Shaping a nanobody against a DUF4145 domain-containing protein

A methionine on a helix is the landmark of this site on a DUF4145 domain-containing protein from Mycobacteriales. Its flexible, nonpolar side chain lies among small alanines and charged neighbours.

Target sequence: MRGDQLQWHPSVTETASYPDVPGHIAEAATEAYECDSDQHYRAAIMLARAVIEATAKDKGITTGTLYDKIEALATAGLIRAMIRDAAHGVRELGNEMAHGDFVDPISAEESQLVIRLMGEILNDVYQSPAAVAQAQQAAQARRQGGQQ

Starting nanobody (VHH): QVQLVESGGGSVQAGGSLRLSCVASGDTQNIFVLGWFRQAPGKEREGVAALLPGFGKTYYADSVKGRFTVSLDNAKNTVYLQMNSLKPEDTALYYCAALVLPGRPGVGLGAKEYWGQGTQVTVSA

Predicted structure:
């Protein structure tokens, strides 16, 4: 089969990278995104779940179920309440897949939902705080310079 | 920009029912999550229910599971909260909230929150 007869894949020009995210977590997130793009939806969802687990571990949340870890991330102020609520919906989907429950085939829309949610969790935990810290450092430098 | 307007609040006796509505308008095509939050006097605002539009996924706080149902009418851009078996502890100002993703799927940055002004629910003993 010639290469020009390969299955059409969405062109994604952004977001295979996750800046300010720890390297090993960012790599797993990129892989989850690529699995979704390659229509490997179960793998994409399971990797996204693993990214959430690794994020919790990186923040010192190392025990409990995924439910407990999502709650602890929210209680620590690391993810917004709307993201926590969405994460529980996605967690329930991933549990059904991982345990081989009787479930209809995974849709592209469901996989994409999980990947978008993973990205928002990483944004809340890593990327938004990094931006705030940079702004605070700039403001601190201005105040110190103004005290002369 | 997304605007959210709640309605349907009121007073009801314990055990009663109410149905809240929230009409979303503006740039609604990228709403990722629609949810209901509540704030009781002297308490922090808390999540009640959430819905991921177009995918039929929902989440409920444990305190309302089995009593509250969230649903969406896509044609009217209206999310509903059906509240049954109401308790005095459900008394609060109820807010509709939306999380809106950037215009392109796959971007994990820049999701924005929009909030309604709230509708009061009062449940008397």
């Amino acid at each position: 089969m010639r290469g020009d007869q390969l299955q059409w894949h969405p062109s994604v020009t952004e977001t295979a990278s996750y800046p300010d995210v720890p390297g090993h977590i960012a790599e797993a997130a990129t892989e989850a995104y690529e699995c979704d793009s390659d229509q490997h939806y179960r793998a994409a969802i399971m990797l996204a779940r693993a990214v959430i687990e690794a994020t919790a571990k990186d923040k010192g949340i190392t025990t409990g179920t995924l439910y407990d870890k999502i709650e602890a991330l929210a209680t620590a102020g690391l993810i917004r309440a709307m993201i926590r609520d969405a994460a529980h919906g996605v967690r329930e989907l991933g549990n059904e897949m991982a345990h081989g429950d009787f479930v209809d085939p995974i849709s592209a829309e469901e996989s994409q939902l999980v990947i978008r949610l993973m990205g928002e969790i990483l944004n809340d935990v890593y990327q938004s705080p990094a931006a705030v810290a940079q702004a605070q450092q700039a403001a601190q430098a201005r105040r110190q310079g103004g005290q002369q | 920009q997304v605007q959210l307007v709640e309605s349907g609040g009121g007073s009801v006796q314990a055990g009663g029912s109410l149905r809240l509505s929230c009409v979303a308008s503006g740039d609604t095509q990228n709403i990722f999550v629609l949810g209901w939050f509540r704030q009781a006097p002297g308490k922090e605002r808390e999540g009640v229910a959430a819905l991921l539009p177009g995918f039929g996924k929902t989440y409920y706080a444990d305190s309302v599971k089995g009593r509250f149902t969230v649903s969406l009418d896509n044609a009217k851009n209206t999310v509903y909260l059906q509240m049954n078996s109401l308790k005095p502890e459900d008394t609060a100002l109820y807010y509709c909230a939306a999380l809106v993703l950037p215009g392109r799927p796959g971007v994990g940055l820049g999701a924005k929150e929009y909030w309604g002004q709230g509708t009061q629910v009062t449940v008397s003993a």

All structures and effects here come from computer prediction, and none has been confirmed by experiment. Residues are numbered sequentially along each chain, not by an antibody scheme.

At the start, that methionine, target M82, is surrounded by binder V33, F37, A97 and L99. The binder's CDR2 loop lies against target D85, A86 and H88, while CDR3 reaches target R80, R116 and E120. Each mutant is made from the best design so far, the incumbent, and compared with it.

1. What happens when L52Q puts a polar amide into CDR2? Prediction: Computed binding goes down. Binder L52 rests on target A86, whereas the mutant has no reliably modelled position on the target. Glutamine is probably a poorer partner for alanine's methyl group.

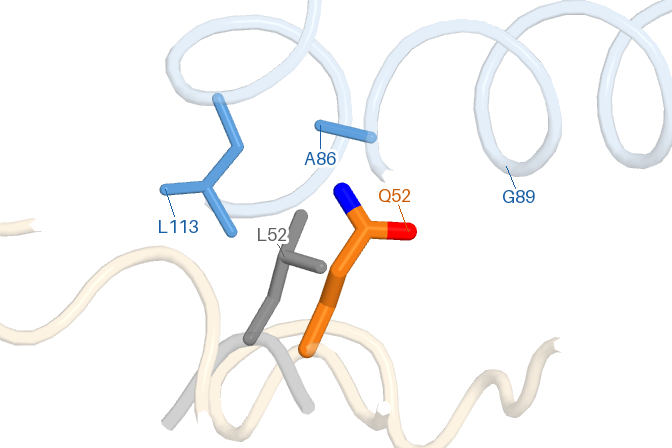
Binder L52Q with target A86, G89 and L113, showing the old side chain in gray, the new one in orange and target residues in blue. Each close-up shows one of several predicted models, with close polar atoms joined by dashes; a bond that most other predictions lack is treated as absent in the text.

2. How does F32L, which trades a CDR1 ring for a smaller branched side chain, fare? Prediction: It is expected to help, and the mutant becomes the incumbent. Binder F32 lay against target L113 and L117, but leucine meets A86 instead. Binder W115 gains contact with target M82, although binder Y59 loses contacts and E113 exchanges its salt bridge to target R80 for simple packing. The smaller residue may let the nanobody settle differently.

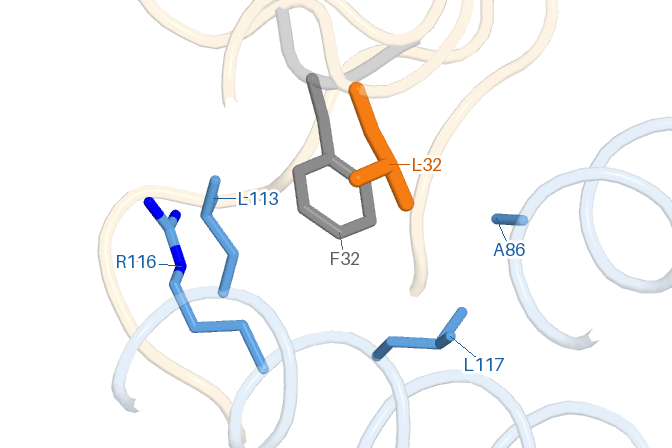
Binder F32L with target A86, L113, R116 and L117.

3. What does an aromatic ring in CDR2, L52F, do? Prediction: Computed binding goes down. The ring touches target G89 as well as A86, while binder L32 shifts from target A86 to L113 and binder P102 loses a backbone hydrogen bond to target R116. The added bulk seems to displace other contacts.

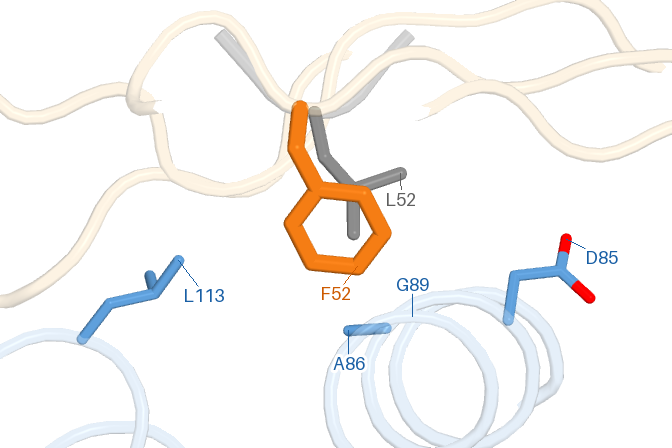
Binder L52F with target D85, A86, G89 and L113.

4. And a long, positively charged side chain there, L52R? Prediction: This is expected to hurt badly. No dependable complex emerges, so contacts cannot explain the loss. Although acidic target D85 is nearby, the surface at A86 may accommodate neither arginine's length nor its charge.

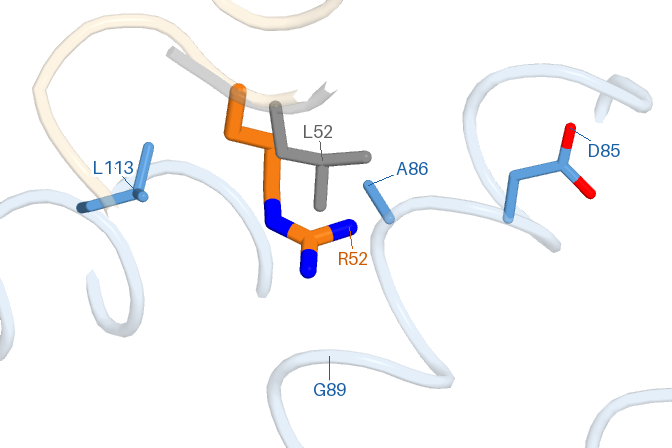
Binder L52R with target D85, A86, G89 and L113.

5. What follows from L99P in CDR3? Prediction: Computed binding goes down sharply. Binder L99 covers target M82 and I83, and the mutant cannot be placed with confidence. Proline probably removes that nonpolar cover and may also distort the loop's backbone.

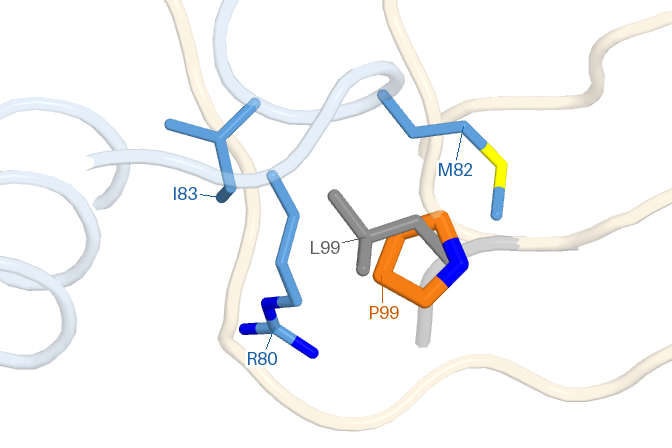
Binder L99P, laid onto the incumbent's pose, with target R80, M82 and I83.

6. How does CDR3 respond to the acidic substitution A111E? Prediction: It is expected to hurt greatly. Binder A111 sits against target E120 and makes backbone hydrogen bonds to it and to R80. The mutant's placement is uncertain, but crowding and repulsion from E120 are plausible causes.

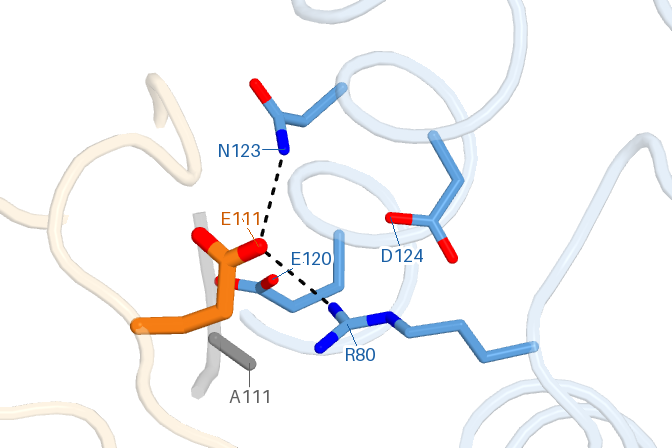
Binder A111E with target R80, E120, N123 and D124.

7. What if L52A trims the CDR2 leucine to a methyl group? Prediction: Computed binding goes down. Alanine makes no lasting contact with the target, and a new contact between binder Y59 and target D85 does not compensate. The side chain is apparently too short to reach target A86.

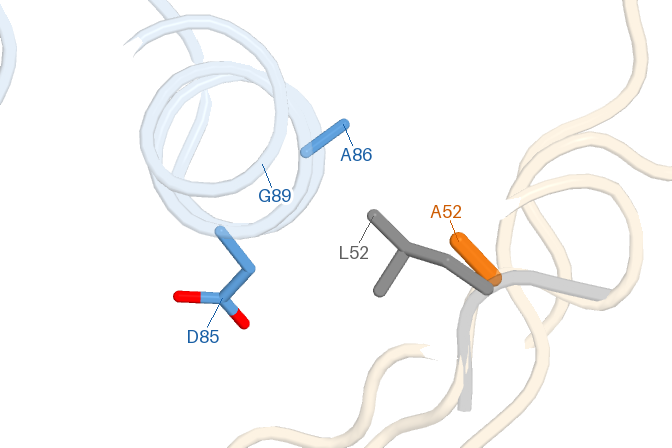
Binder L52A with target D85, A86 and G89.

8. What comes of removing a CDR3 side chain with L109G? Prediction: Computed binding goes up, and this substitution joins F32L in the incumbent. Binder L109 only grazed target E120, whereas glycine makes a backbone hydrogen bond to it. Glycine's flexibility may let the loop turn toward the carboxylate. Elsewhere, binder L52 gains contact with target D85, and binder Y59 rests on target H88 and hydrogen bonds to its backbone.

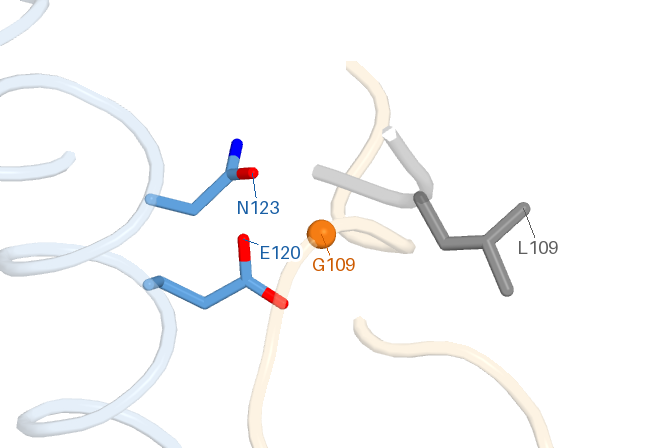
Binder L109G with target E120 and N123.

9. What do L101F and G110K do together in CDR3? Prediction: The pair is expected to hurt severely. Binder F101 extends leucine's contact with target R116 to L113, L117 and E120. However, binder positions 109 and 110 both lose their backbone hydrogen bonds to E120. Those bonds may matter more than the broader packing, though neither substitution can be blamed alone.

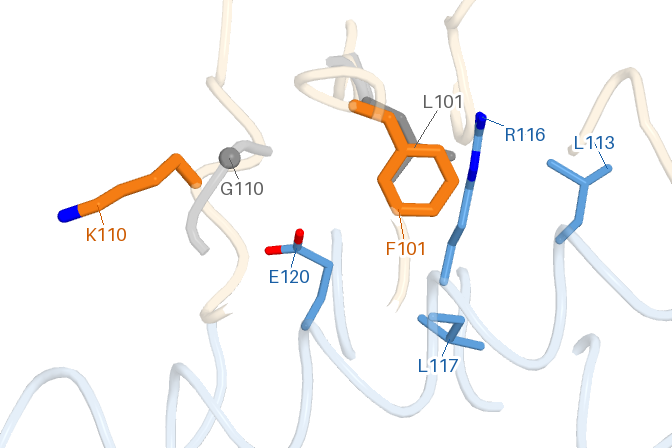
Binder L101F and G110K with target L113, R116, L117 and E120.

10. How does a positive charge in CDR3, A111K, fare? Prediction: Computed binding goes down steeply. Binder A111 nestles against target E120, and the lysine mutant finds no convincing arrangement. Since both charges fare poorly here, size is a likelier problem than the sign of the charge.

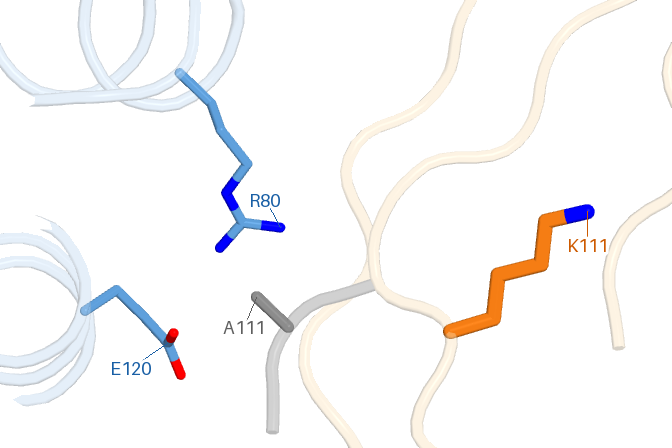
Binder A111K, laid onto the incumbent's pose, with target R80 and E120.

11. What about V33P in CDR1 combined with G109N in CDR3? Prediction: Together they are expected to hurt a great deal. Binder P33 keeps valine's contact with target M82 but loses A86, and binder N109 merely brushes target E120, where glycine made a hydrogen bond. Either substitution could be responsible.

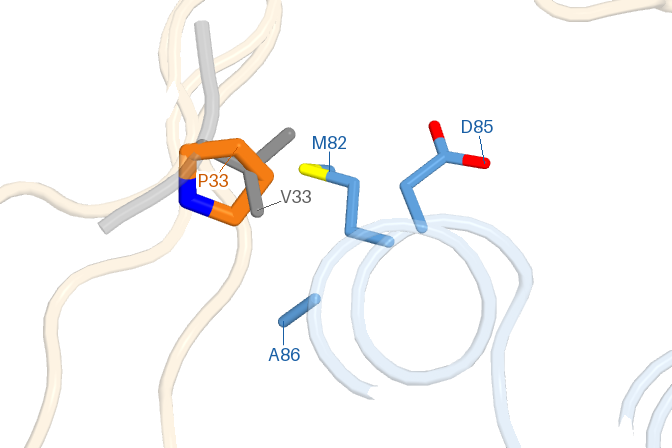
Binder V33P with target M82, D85 and A86.

12. What is the effect of T28I in CDR1 with G103E in CDR3? Prediction: Computed binding goes up, and both substitutions enter the incumbent. Binder position 28 has no stable target contact before or after, and position 103 only skims target R116 in either form. Binder R104 even loses a backbone hydrogen bond to R116. Glutamate might attract that arginine from a distance, but the contacts do not explain the gain or assign it to either substitution.

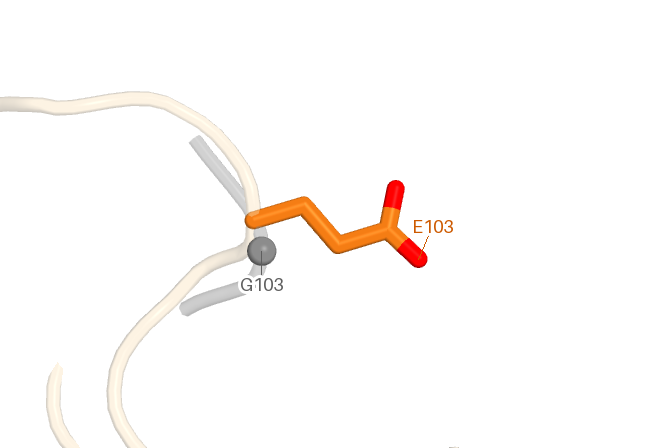
Binder G103E, with no target residue close enough to be drawn.

13. How does an aromatic side chain in CDR3, A111F, behave? Prediction: It is expected to hurt badly. Alanine's close fit against target E120 gives way to an unreliable complex. An uncharged ring fares poorly just as glutamate and lysine do, which suggests there is little room here.

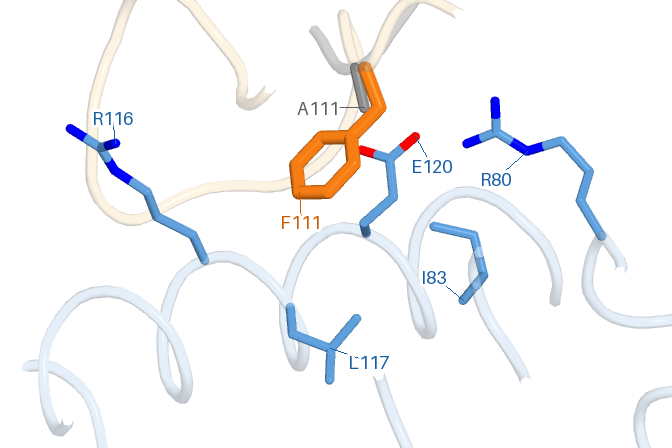
Binder A111F with target R80, I83, R116, L117 and E120.

14. What does L52F do in the present incumbent? Prediction: Computed binding goes down, this time by a wide margin. The ring again reaches target G89, and it lacks leucine's contact with D85. Binder L32 leaves target A86, and binder V33 leaves target M82, so the extra bulk probably unseats CDR1.

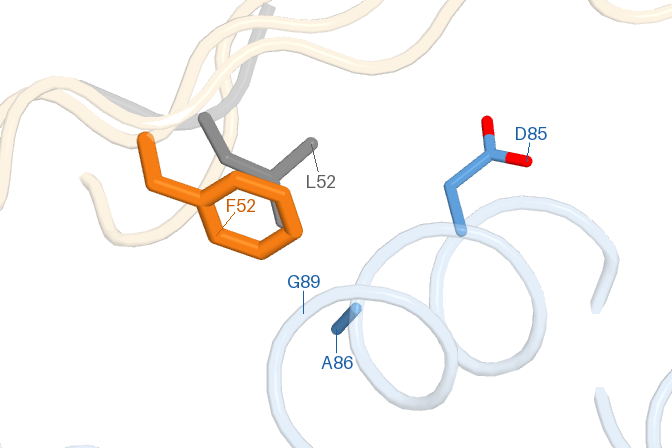
Binder L52F with target D85, A86 and G89.

15. What happens with two branched residues in CDR3, G109T and A111V? Prediction: Computed binding goes down sharply. Binder G109 and A111 both make backbone hydrogen bonds to target E120, and the mutant has no trustworthy placement. Branching near the backbone may obstruct this turn, although the two effects cannot be separated.

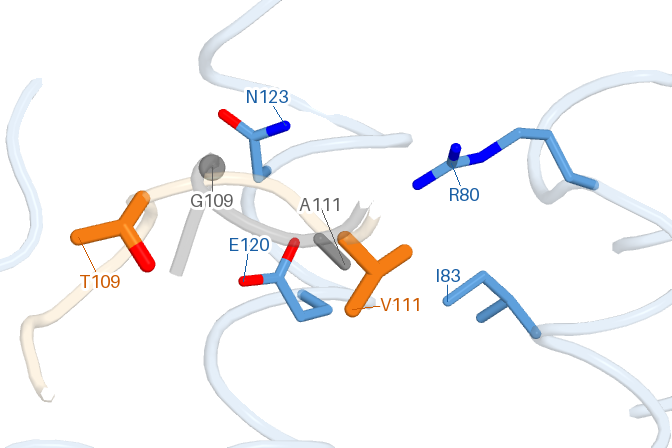
Binder G109T and A111V with target R80, I83, E120 and N123.

16. What if E103G and G109L restore two starting residues in CDR3? Prediction: The reversal is expected to hurt. Binder position 103 still hardly meets target R116, but positions 109 and 110 lose their backbone hydrogen bonds to target E120. This agrees with the earlier benefit of L109G alone, though E103G may contribute too.

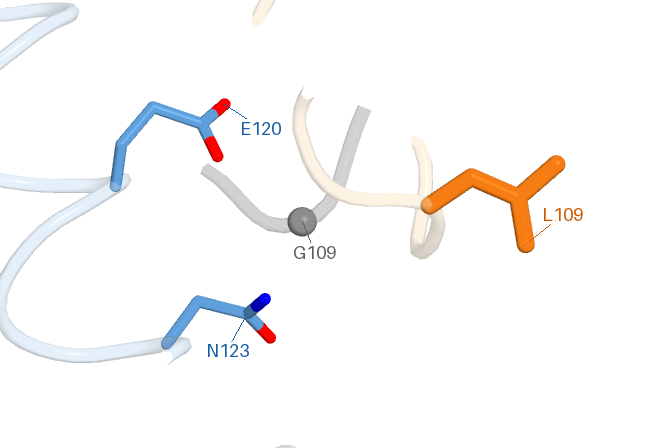
Binder G109L with target E120 and N123.

17. How does a smaller, polar residue in CDR3, L101T, fare? Prediction: Computed binding goes down. Threonine keeps the contact with target R116 and adds E120, yet backbone hydrogen bonds vanish between binder P102 and R116 and between binder G110 and E120. Leucine may support the loop shape that those bonds require.

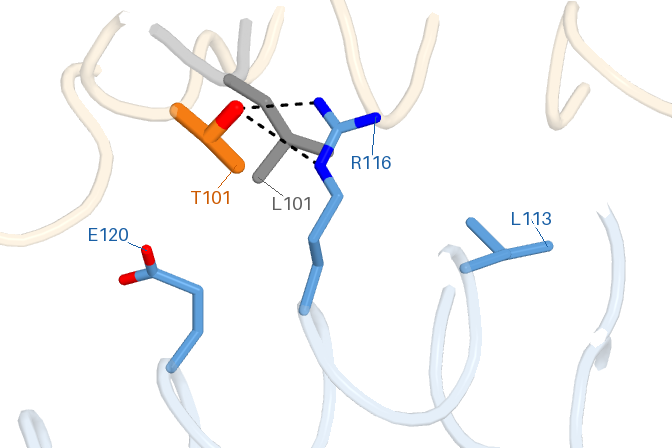
Binder L101T with target L113, R116 and E120.

The best design overall is mutant 12, carrying T28I, F32L, G103E and L109G. Its predicted binding is far better than that of the starting nanobody, and its interface is modelled with moderate confidence.

Final sequence: QVQLVESGGGSVQAGGSLRLSCVASGDIQNILVLGWFRQAPGKEREGVAALLPGFGKTYYADSVKGRFTVSLDNAKNTVYLQMNSLKPEDTALYYCAALVLPERPGVGGGAKEYWGQGTQVTVSA

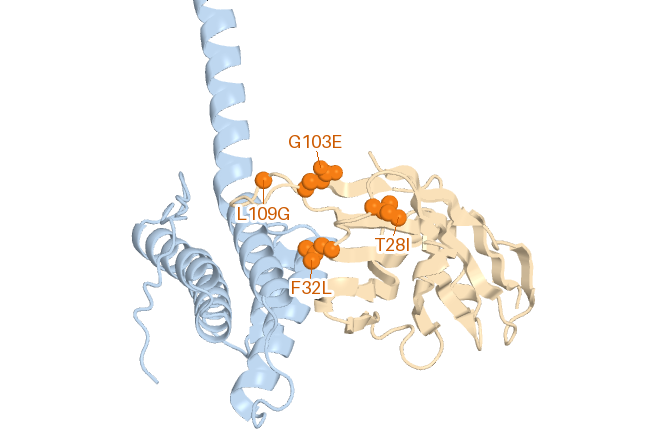
The whole final complex, with the target in pale blue, the binder in pale orange and side chains that differ from the start as orange spheres.

The predictions favor a largely nonpolar cradle for target M82, built from binder V33, F37, A97, L99 and W115. Beside it, target A86 is best served by leucines at binder positions 32 and 52. Leucine outperforms phenylalanine at both, and also alanine, glutamine and arginine at 52. In the final model, binder F55 covers target L93, L113 and V114, binder Y59 hydrogen bonds to target H88, G89 and E92, and binder K57 forms a salt bridge with target E96, though no substitution tests these binder positions.

At target E120, the predictions favor backbone hydrogen bonds from a run of small residues, binder G109, G110 and A111, with binder L101 resting on target R116 nearby. They argue against enlarging that run, especially at position 111, against proline at 99, and against gaining side-chain contact at the cost of the loop's backbone hydrogen bonds.